# A nanobody against the helices and loops of TsaE

A surface that mixes nonpolar side chains with carboxylates sets a binder two competing tasks: to exclude water from the hydrocarbon, and to leave each charge solvated or paired. Such was the problem posed by bacterial TsaE, a protein of tRNA threonylcarbamoyladenosine biosynthesis.

Target sequence: MKGVHTTRSEEETFGLARRLASGFAGDEVVLLTGELGAGKTVFAKGVAAGAGVADTSRVSSPSFTLVNIYEGRHRVFHVDLYRLDRAQDILDLGWEDMIGRGIVLVEWAEKLPFAVEGLAVRIEPAGDDARRITIG

Starting nanobody sequence: QVQLQESGGGLVQPGGSLRLSCTASESISSFFVIGWYRQISGKERELVARIVTGFNYTDYSDSVKGRFTITRDNTKNTVYLQMNSLKRGDTAVYYCNARRIRRSTYDEIWGQGTQVTVSS

Predicted complex (target, then binder):
Amino acid sequence: MKGVHTTRSEEETFGLARRLASGFAGDEVVLLTGELGAGKTVFAKGVAAGAGVADTSRVSSPSFTLVNIYEGRHRVFHVDLYRLDRAQDILDLGWEDMIGRGIVLVEWAEKLPFAVEGLAVRIEPAGDDARRITIG
Amino acid sequence: QVQLQESGGGLVQPGGSLRLSCTASESISSFFVIGWYRQISGKERELVARIVTGFNYTDYSDSVKGRFTITRDNTKNTVYLQMNSLKRGDTAVYYCNARRIRRSTYDEIWGQGTQVTVSS
């Protein structure tokens, strides 16, 4: 799945993410980057679906809660760094309770104050409803 | 297995200074954060100072700001805590701590601790 992909709808973006996550072992770290409105939440819904979460309609960006947890074939920790401005708050987010204990999906990963090994996913607008999605 | 070795603790009078060292058995640049915690007798371990190694951010507890300075020397795999204007309330066992995320692995490493005693 590594490479550059073009999707032309939210359904295609969801489907790409679902196919990617269907091959996960269950302990992957996914680092999402992209502008507000680029499709990160749609991609996150697809990852949850591929991880076996049954009802992805409840998947939303956890901007206020910081971390949402979904249960499927694999557990998904959905982390959103959008509202965190201090490195201390990001460092103290409870990484020890998430890393290695499920899929860790990080929105706004460009805000991490340290390097994290994981699967990089960048989502960019490509005109109208199209998105350019770079995996790896 | 990564090891952290502290040194530099001891007995000092109020107002005095000590410098603690923490030497890692491998490169300290592999950790995203490294620093110092302390345990005052009868209390839980608390943050003293830490460095986020990739961005050189430093984080100090309010009780030590202006008196303690954390620095690092990557060539010696060592982090230092310069402790000035020591107070009786700084008496504690000081522990080096480092954290690392590698792929799907979270590592947290603690040293064995070094005693600092501030007493006249």

Every structure and every effect on binding described here was computed, not measured. Each trial modified the best design so far, called the baseline. Numbering is sequential along each chain and follows no antibody scheme. Target residues are marked TsaE, and all others belong to the nanobody.

## The binding loops

Trial 1 introduced F55W+Y106P, in CDR2 and CDR3. The starting design could not be placed reliably on TsaE, so the original contacts were unknown. The model estimated that the pair diminished binding. The variant also lacked a dependable pose, leaving the result unexplained.

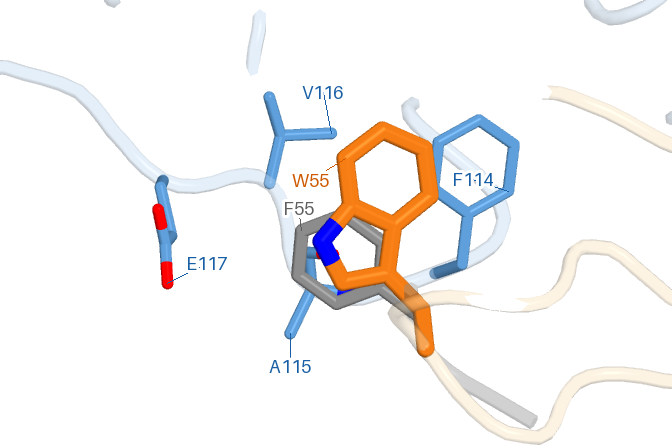
F55W near TsaE F114, A115, V116 and E117, with the old binder laid onto the new pose (old side chain gray, new orange, target blue). Dashes in these pictures mark polar contacts in a single prediction; the description keeps to bonds found in a majority of the models.

Trial 2 made I101L+S104V, at CDR3 positions whose partners were equally uncertain. Bearing these substitutions, the nanobody was predicted to bind less strongly. Its placement remained unresolved, and the starting design stayed the baseline.

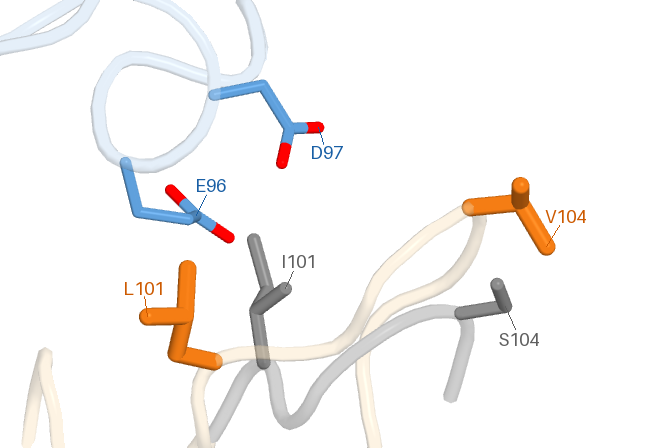
I101L+S104V near TsaE E96 and D97, with the old binder laid onto the new pose.

Trial 3 tested F32M+Y106F, replacing aromatic residues of unknown contacts in CDR1 and CDR3. The variant was expected to bind more tightly, and it became the baseline. A defined pose emerged, with M32 against TsaE L91, W95 and F114, and F106 against TsaE W95, E96 and I99. Flexible methionine may have fitted better between bulky neighbors, and losing the tyrosine hydroxyl may have eased burial, but the two effects were not separated.

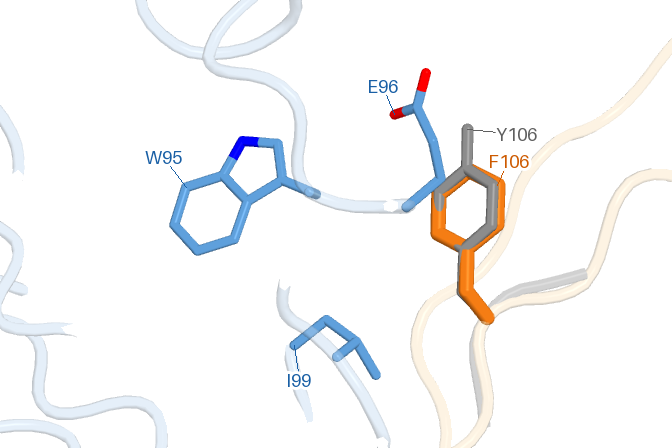
Y106F beside TsaE W95, E96 and I99.

## The margins of the interface

Trial 4 made F31Q in CDR1, where the ring had only grazed TsaE F114 and A115. The substitution was computed to be very harmful to binding and was dropped. The pose became uncertain again. Such light contact hardly explained so large a loss, although a nonpolar residue here may have supported the loop carrying M32.

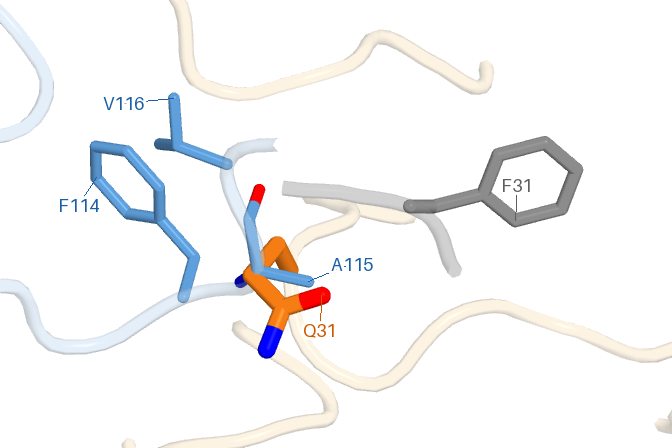
F31Q near TsaE F114, A115 and V116, with the variant laid onto the earlier design's pose.

Trial 5 applied R100Q to a CDR3 arginine that had no persistent contact with TsaE. By the model's estimate this boosted binding, and it was retained. Glutamine found no lasting partner either, so any benefit was presumably indirect, perhaps through the conformation of the loop.

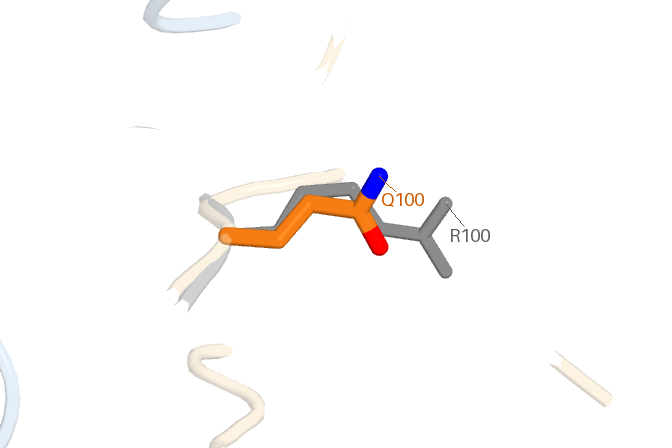
R100Q, with no target residue near enough to be drawn.

Trial 6 combined F31L+F55N. F31 had brushed TsaE F114 and A115, while F55 had rested on TsaE P113 and shared a main-chain hydrogen bond with it. With both substitutions, the nanobody was predicted to bind more strongly, and both were carried forward. L31 kept the light contacts, whereas N55 merely skimmed TsaE A87 and P113, without the hydrogen bond. These contacts did not account for the gain.

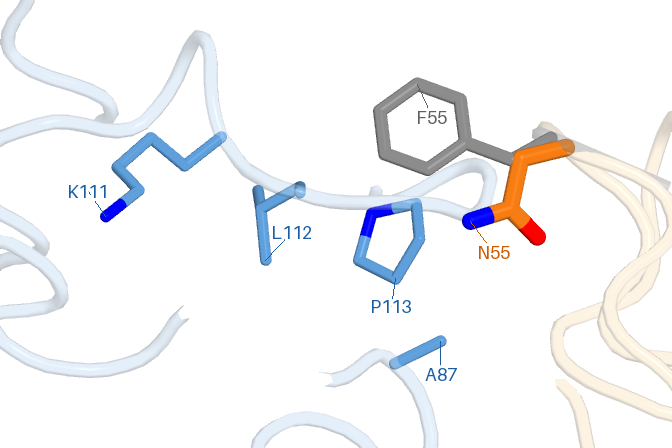
F55N near TsaE A87, K111, L112 and P113.

## The polar contacts of CDR3 and the packing of CDR1

Trial 7 introduced V33D+S104G. In CDR1, V33 had lain against TsaE L91. S104 had packed against and hydrogen-bonded to TsaE D27, and its backbone had paired with that of TsaE G100. The variant was expected to bind more weakly than the baseline and was set aside. D33 still met TsaE L91, now joined by V52, while G104 kept only the backbone bond. Either a carboxylate pressed against leucine or the missing serine hydroxyl could have been responsible.

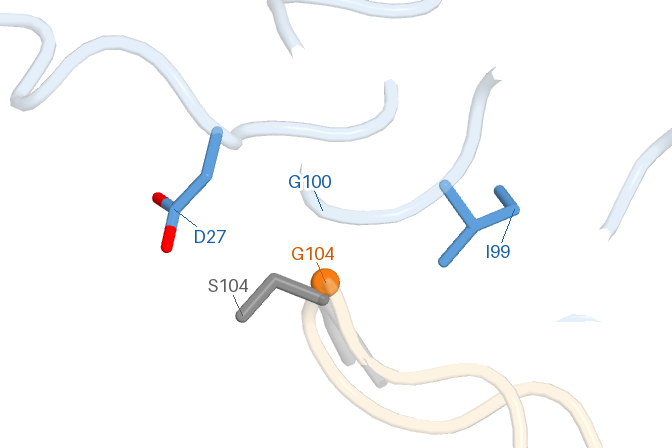
S104G beside TsaE D27, I99 and G100.

Trial 8 made R102P, at a CDR3 arginine in marginal contact with TsaE E117. For predicted binding it was harmful, and it was not kept. Proline remained just within reach of that glutamate. I101 gained a backbone hydrogen bond to TsaE E117, but R103 lost its own, and S104 lost its bond to TsaE D27. Proline's restricted backbone probably shifted its neighbors, and it also removed a positive charge near an acid.

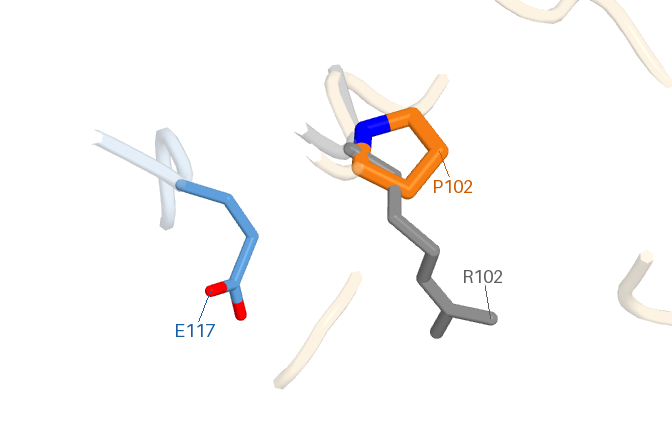
R102P beside TsaE E117.

Trial 9 tested M32F+S104N. M32 had sat among TsaE L91, W95 and F114, and S104 had bonded to TsaE D27 and G100. The model estimated that binding fell sharply, so the baseline stood. F32 retained TsaE L91 and F114 but missed the tryptophan, and N104 held TsaE D27 but lost the backbone bond. The rigid ring, the larger amide or both may have fitted poorly.

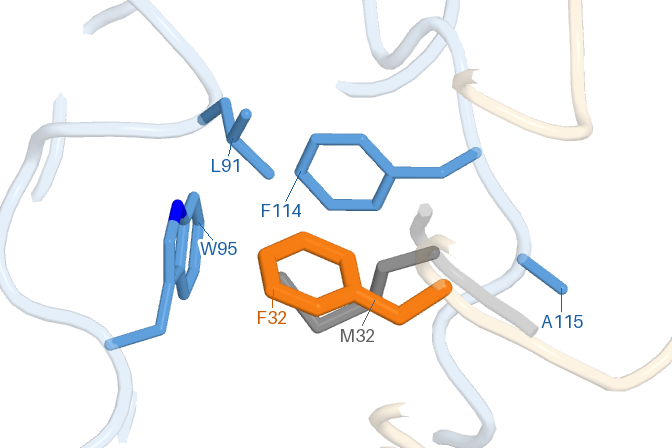
M32F among TsaE L91, W95, F114 and A115.

## Along the TsaE loop from P113 to E117

Trial 10 made L31Q+T53V. Both original residues had lightly touched TsaE F114 and A115, and T53, in CDR2, had also reached TsaE P113. Bearing this pair, the nanobody was predicted to bind far less strongly, and it was discarded. Q31 lay against TsaE A115 and E117 and hydrogen-bonded to the latter, while V53 had no regular partner. V33 and I101 gained contact with TsaE F114, and N55 bonded to the backbone of TsaE P113. However, M32 disengaged from TsaE L91, W95 and F114, a loss that the new interactions apparently could not repay.

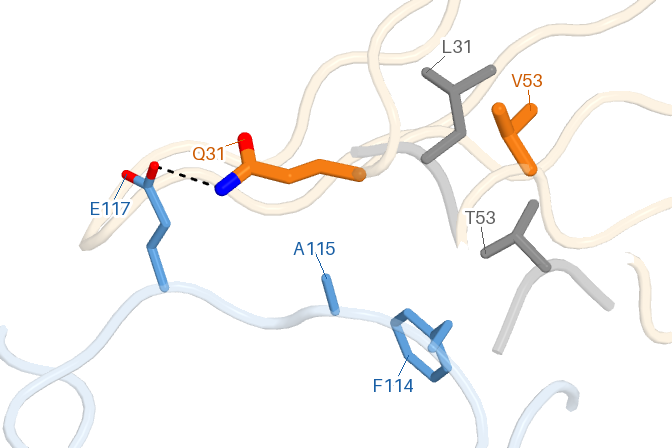
L31Q+T53V near TsaE F114, A115 and E117.

Trial 11 introduced T53D+R99F. T53 had skirted TsaE P113, F114 and A115, and R99, in CDR3, had leaned on TsaE L91. The variant was expected to bind much more weakly and was rejected. D53 only grazed TsaE P113, and F99 made no sustained contact. V52 also left TsaE A87, and S104 lost its bond to TsaE D27. Adding a negative charge while removing a positive one may have suited this acidic surface badly, though altered loop shape was also plausible.

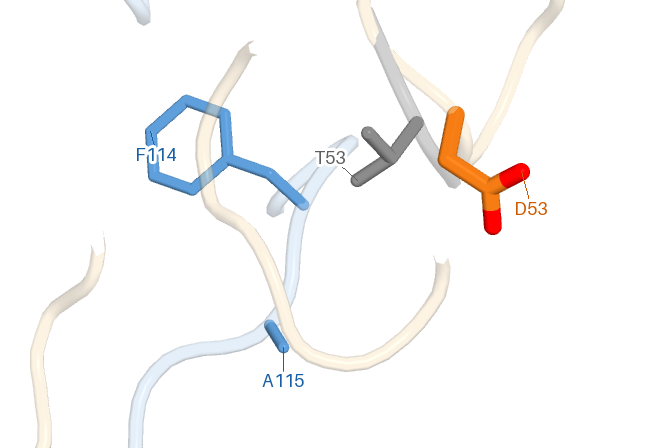
T53D near TsaE F114 and A115.

Trial 12 combined G54K+F106I. In CDR2, G54 had formed a main-chain hydrogen bond with TsaE P113, while F106 had covered TsaE W95, E96 and I99. The pair was computed to be severely harmful and was not adopted. Yet K54 preserved the bond and added packing against TsaE P113 and F114, and I106 kept the same partners. The contacts thus gave no clear cause. Position 54 may have needed glycine's backbone freedom, or position 106 a broad aromatic face.

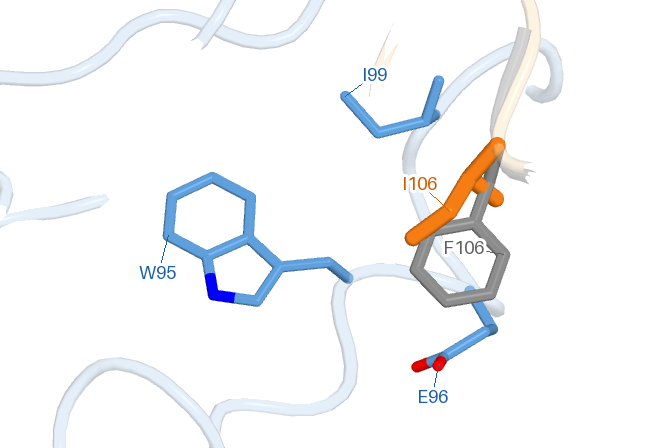
F106I beside TsaE W95, E96 and I99.

## The helical surface from TsaE A87 to W95

Trial 13 made V52I+Y57D in CDR2. V52 had contacted TsaE A87, P113 and F114, and Y57 had lain on TsaE A87 and Q88, hydrogen-bonding to the glutamine. The model estimated that the pair boosted binding, and it entered the baseline. I52 kept valine's partners and extended to TsaE Q88 and L91. D57 retained only TsaE A87, while D59 came against TsaE Q88. Isoleucine's extra carbon plausibly filled space between helix and loop, although neither substitution was tested alone.

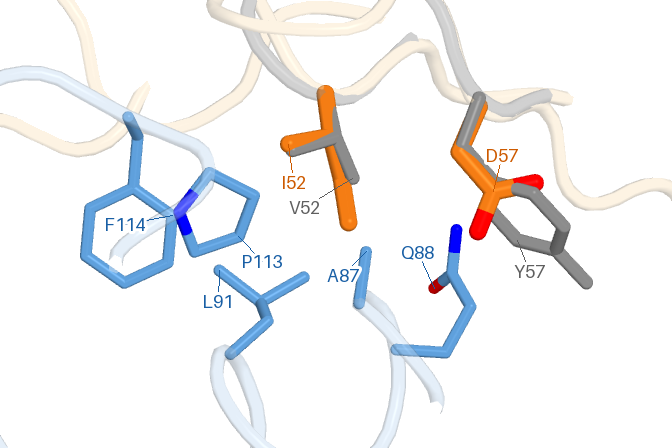
V52I+Y57D among TsaE A87, Q88, L91, P113 and F114.

Trial 14 tested N55G+T58G in CDR2. N55 had made glancing contact with TsaE A87 and P113, and T58 with TsaE Q88. So substituted, the nanobody was predicted to bind with roughly unchanged strength, and the baseline was kept. Neither glycine engaged the target steadily, D57 left TsaE A87, and a baseline salt bridge between R102 and TsaE E117 disappeared. These interactions seemed to contribute little on balance.

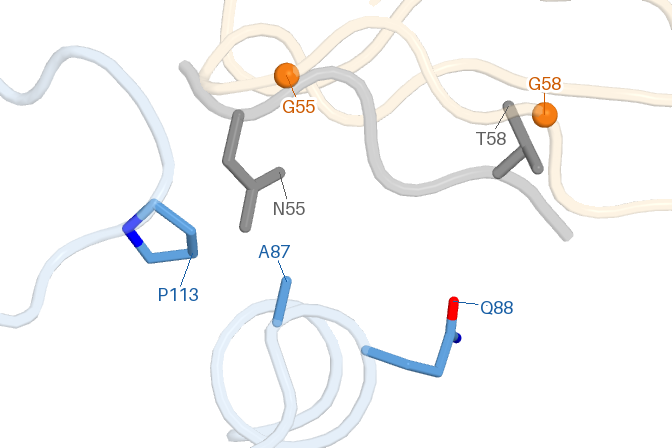
N55G+T58G near TsaE A87, Q88 and P113.

Trial 15 applied N55D to the same asparagine at the fringe of TsaE A87 and P113. The variant was expected to bind about as tightly as the baseline and did not replace it. D55 kept those faint contacts, and the R102 salt bridge was again lost. The new charge was probably tolerated because it could remain hydrated.

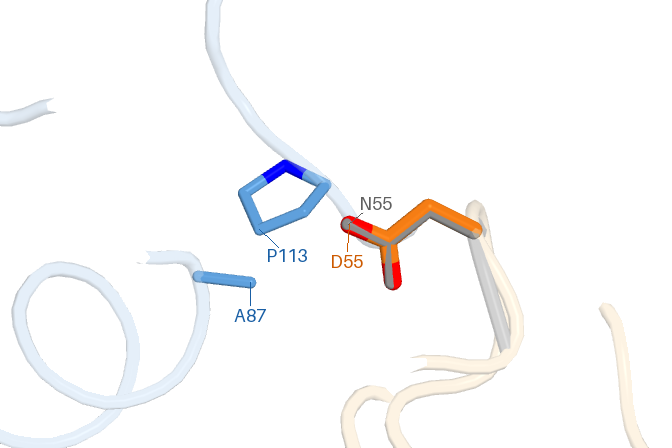
N55D near TsaE A87 and P113.

Trial 16 introduced L31F+M32L. L31 had brushed TsaE F114 and A115, and M32 had nestled against TsaE L91, W95 and F114. For modelled binding the pair was harmful, and it was dropped. F31 grazed only TsaE F114, L32 missed TsaE W95, and R102 lost its packing and salt bridge with TsaE E117. Leucine, like phenylalanine, may have lacked methionine's flexible reach, though position 31 could have shared in the loss.

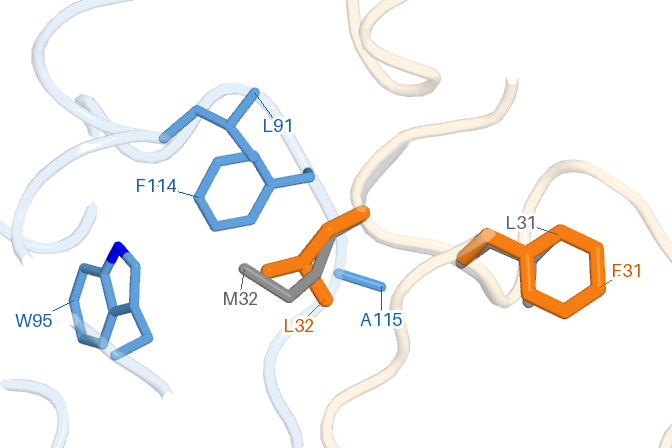
L31F+M32L among TsaE L91, W95, F114 and A115.

## The assembled interface

The best design came from trial 13 and carried F31L+F32M+V52I+F55N+Y57D+R100Q+Y106F. It had a confidently modelled interface and was predicted to bind far better than the starting nanobody.

Final sequence: QVQLQESGGGLVQPGGSLRLSCTASESISSLMVIGWYRQISGKERELVARIITGNNDTDYSDSVKGRFTITRDNTKNTVYLQMNSLKRGDTAVYYCNARQIRRSTFDEIWGQGTQVTVSS

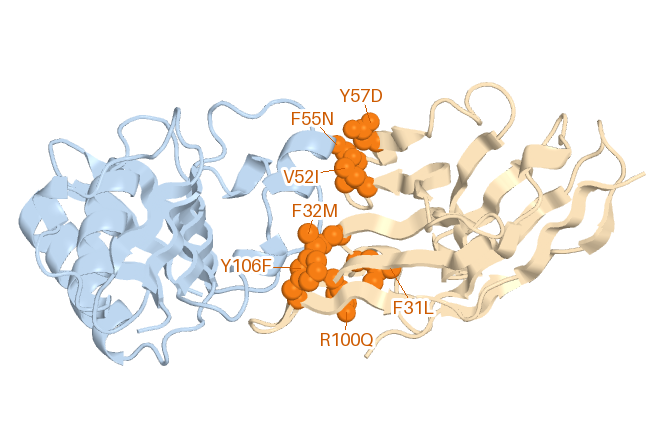
The whole final complex, with TsaE pale blue, the nanobody pale orange and side chains that differ from the start as orange spheres.

The predictions favored nonpolar coverage of TsaE L91, W95, I99 and F114. This came from a flexible methionine at 32, branched aliphatic residues at 33, 52 and 101, and phenylalanine at 106. Polar contacts surrounded them: R50 bonded to TsaE Q88 and formed a salt bridge with TsaE D92, G54 paired with the backbone of TsaE P113, R102 and R103 engaged TsaE E117, and the small S104 bonded to the backbones of TsaE D27 and G100. Peripheral position 55 accepted asparagine, aspartate or glycine.

The predictions disfavored glutamine at 31 and proline at 102. On the weaker evidence of paired substitutions, they also argued against aspartate at 33 or 53 and against replacing M32, G54, S104 or F106. Above all, they favored keeping the nonpolar center seated, even over variants that gained hydrogen bonds at its edge.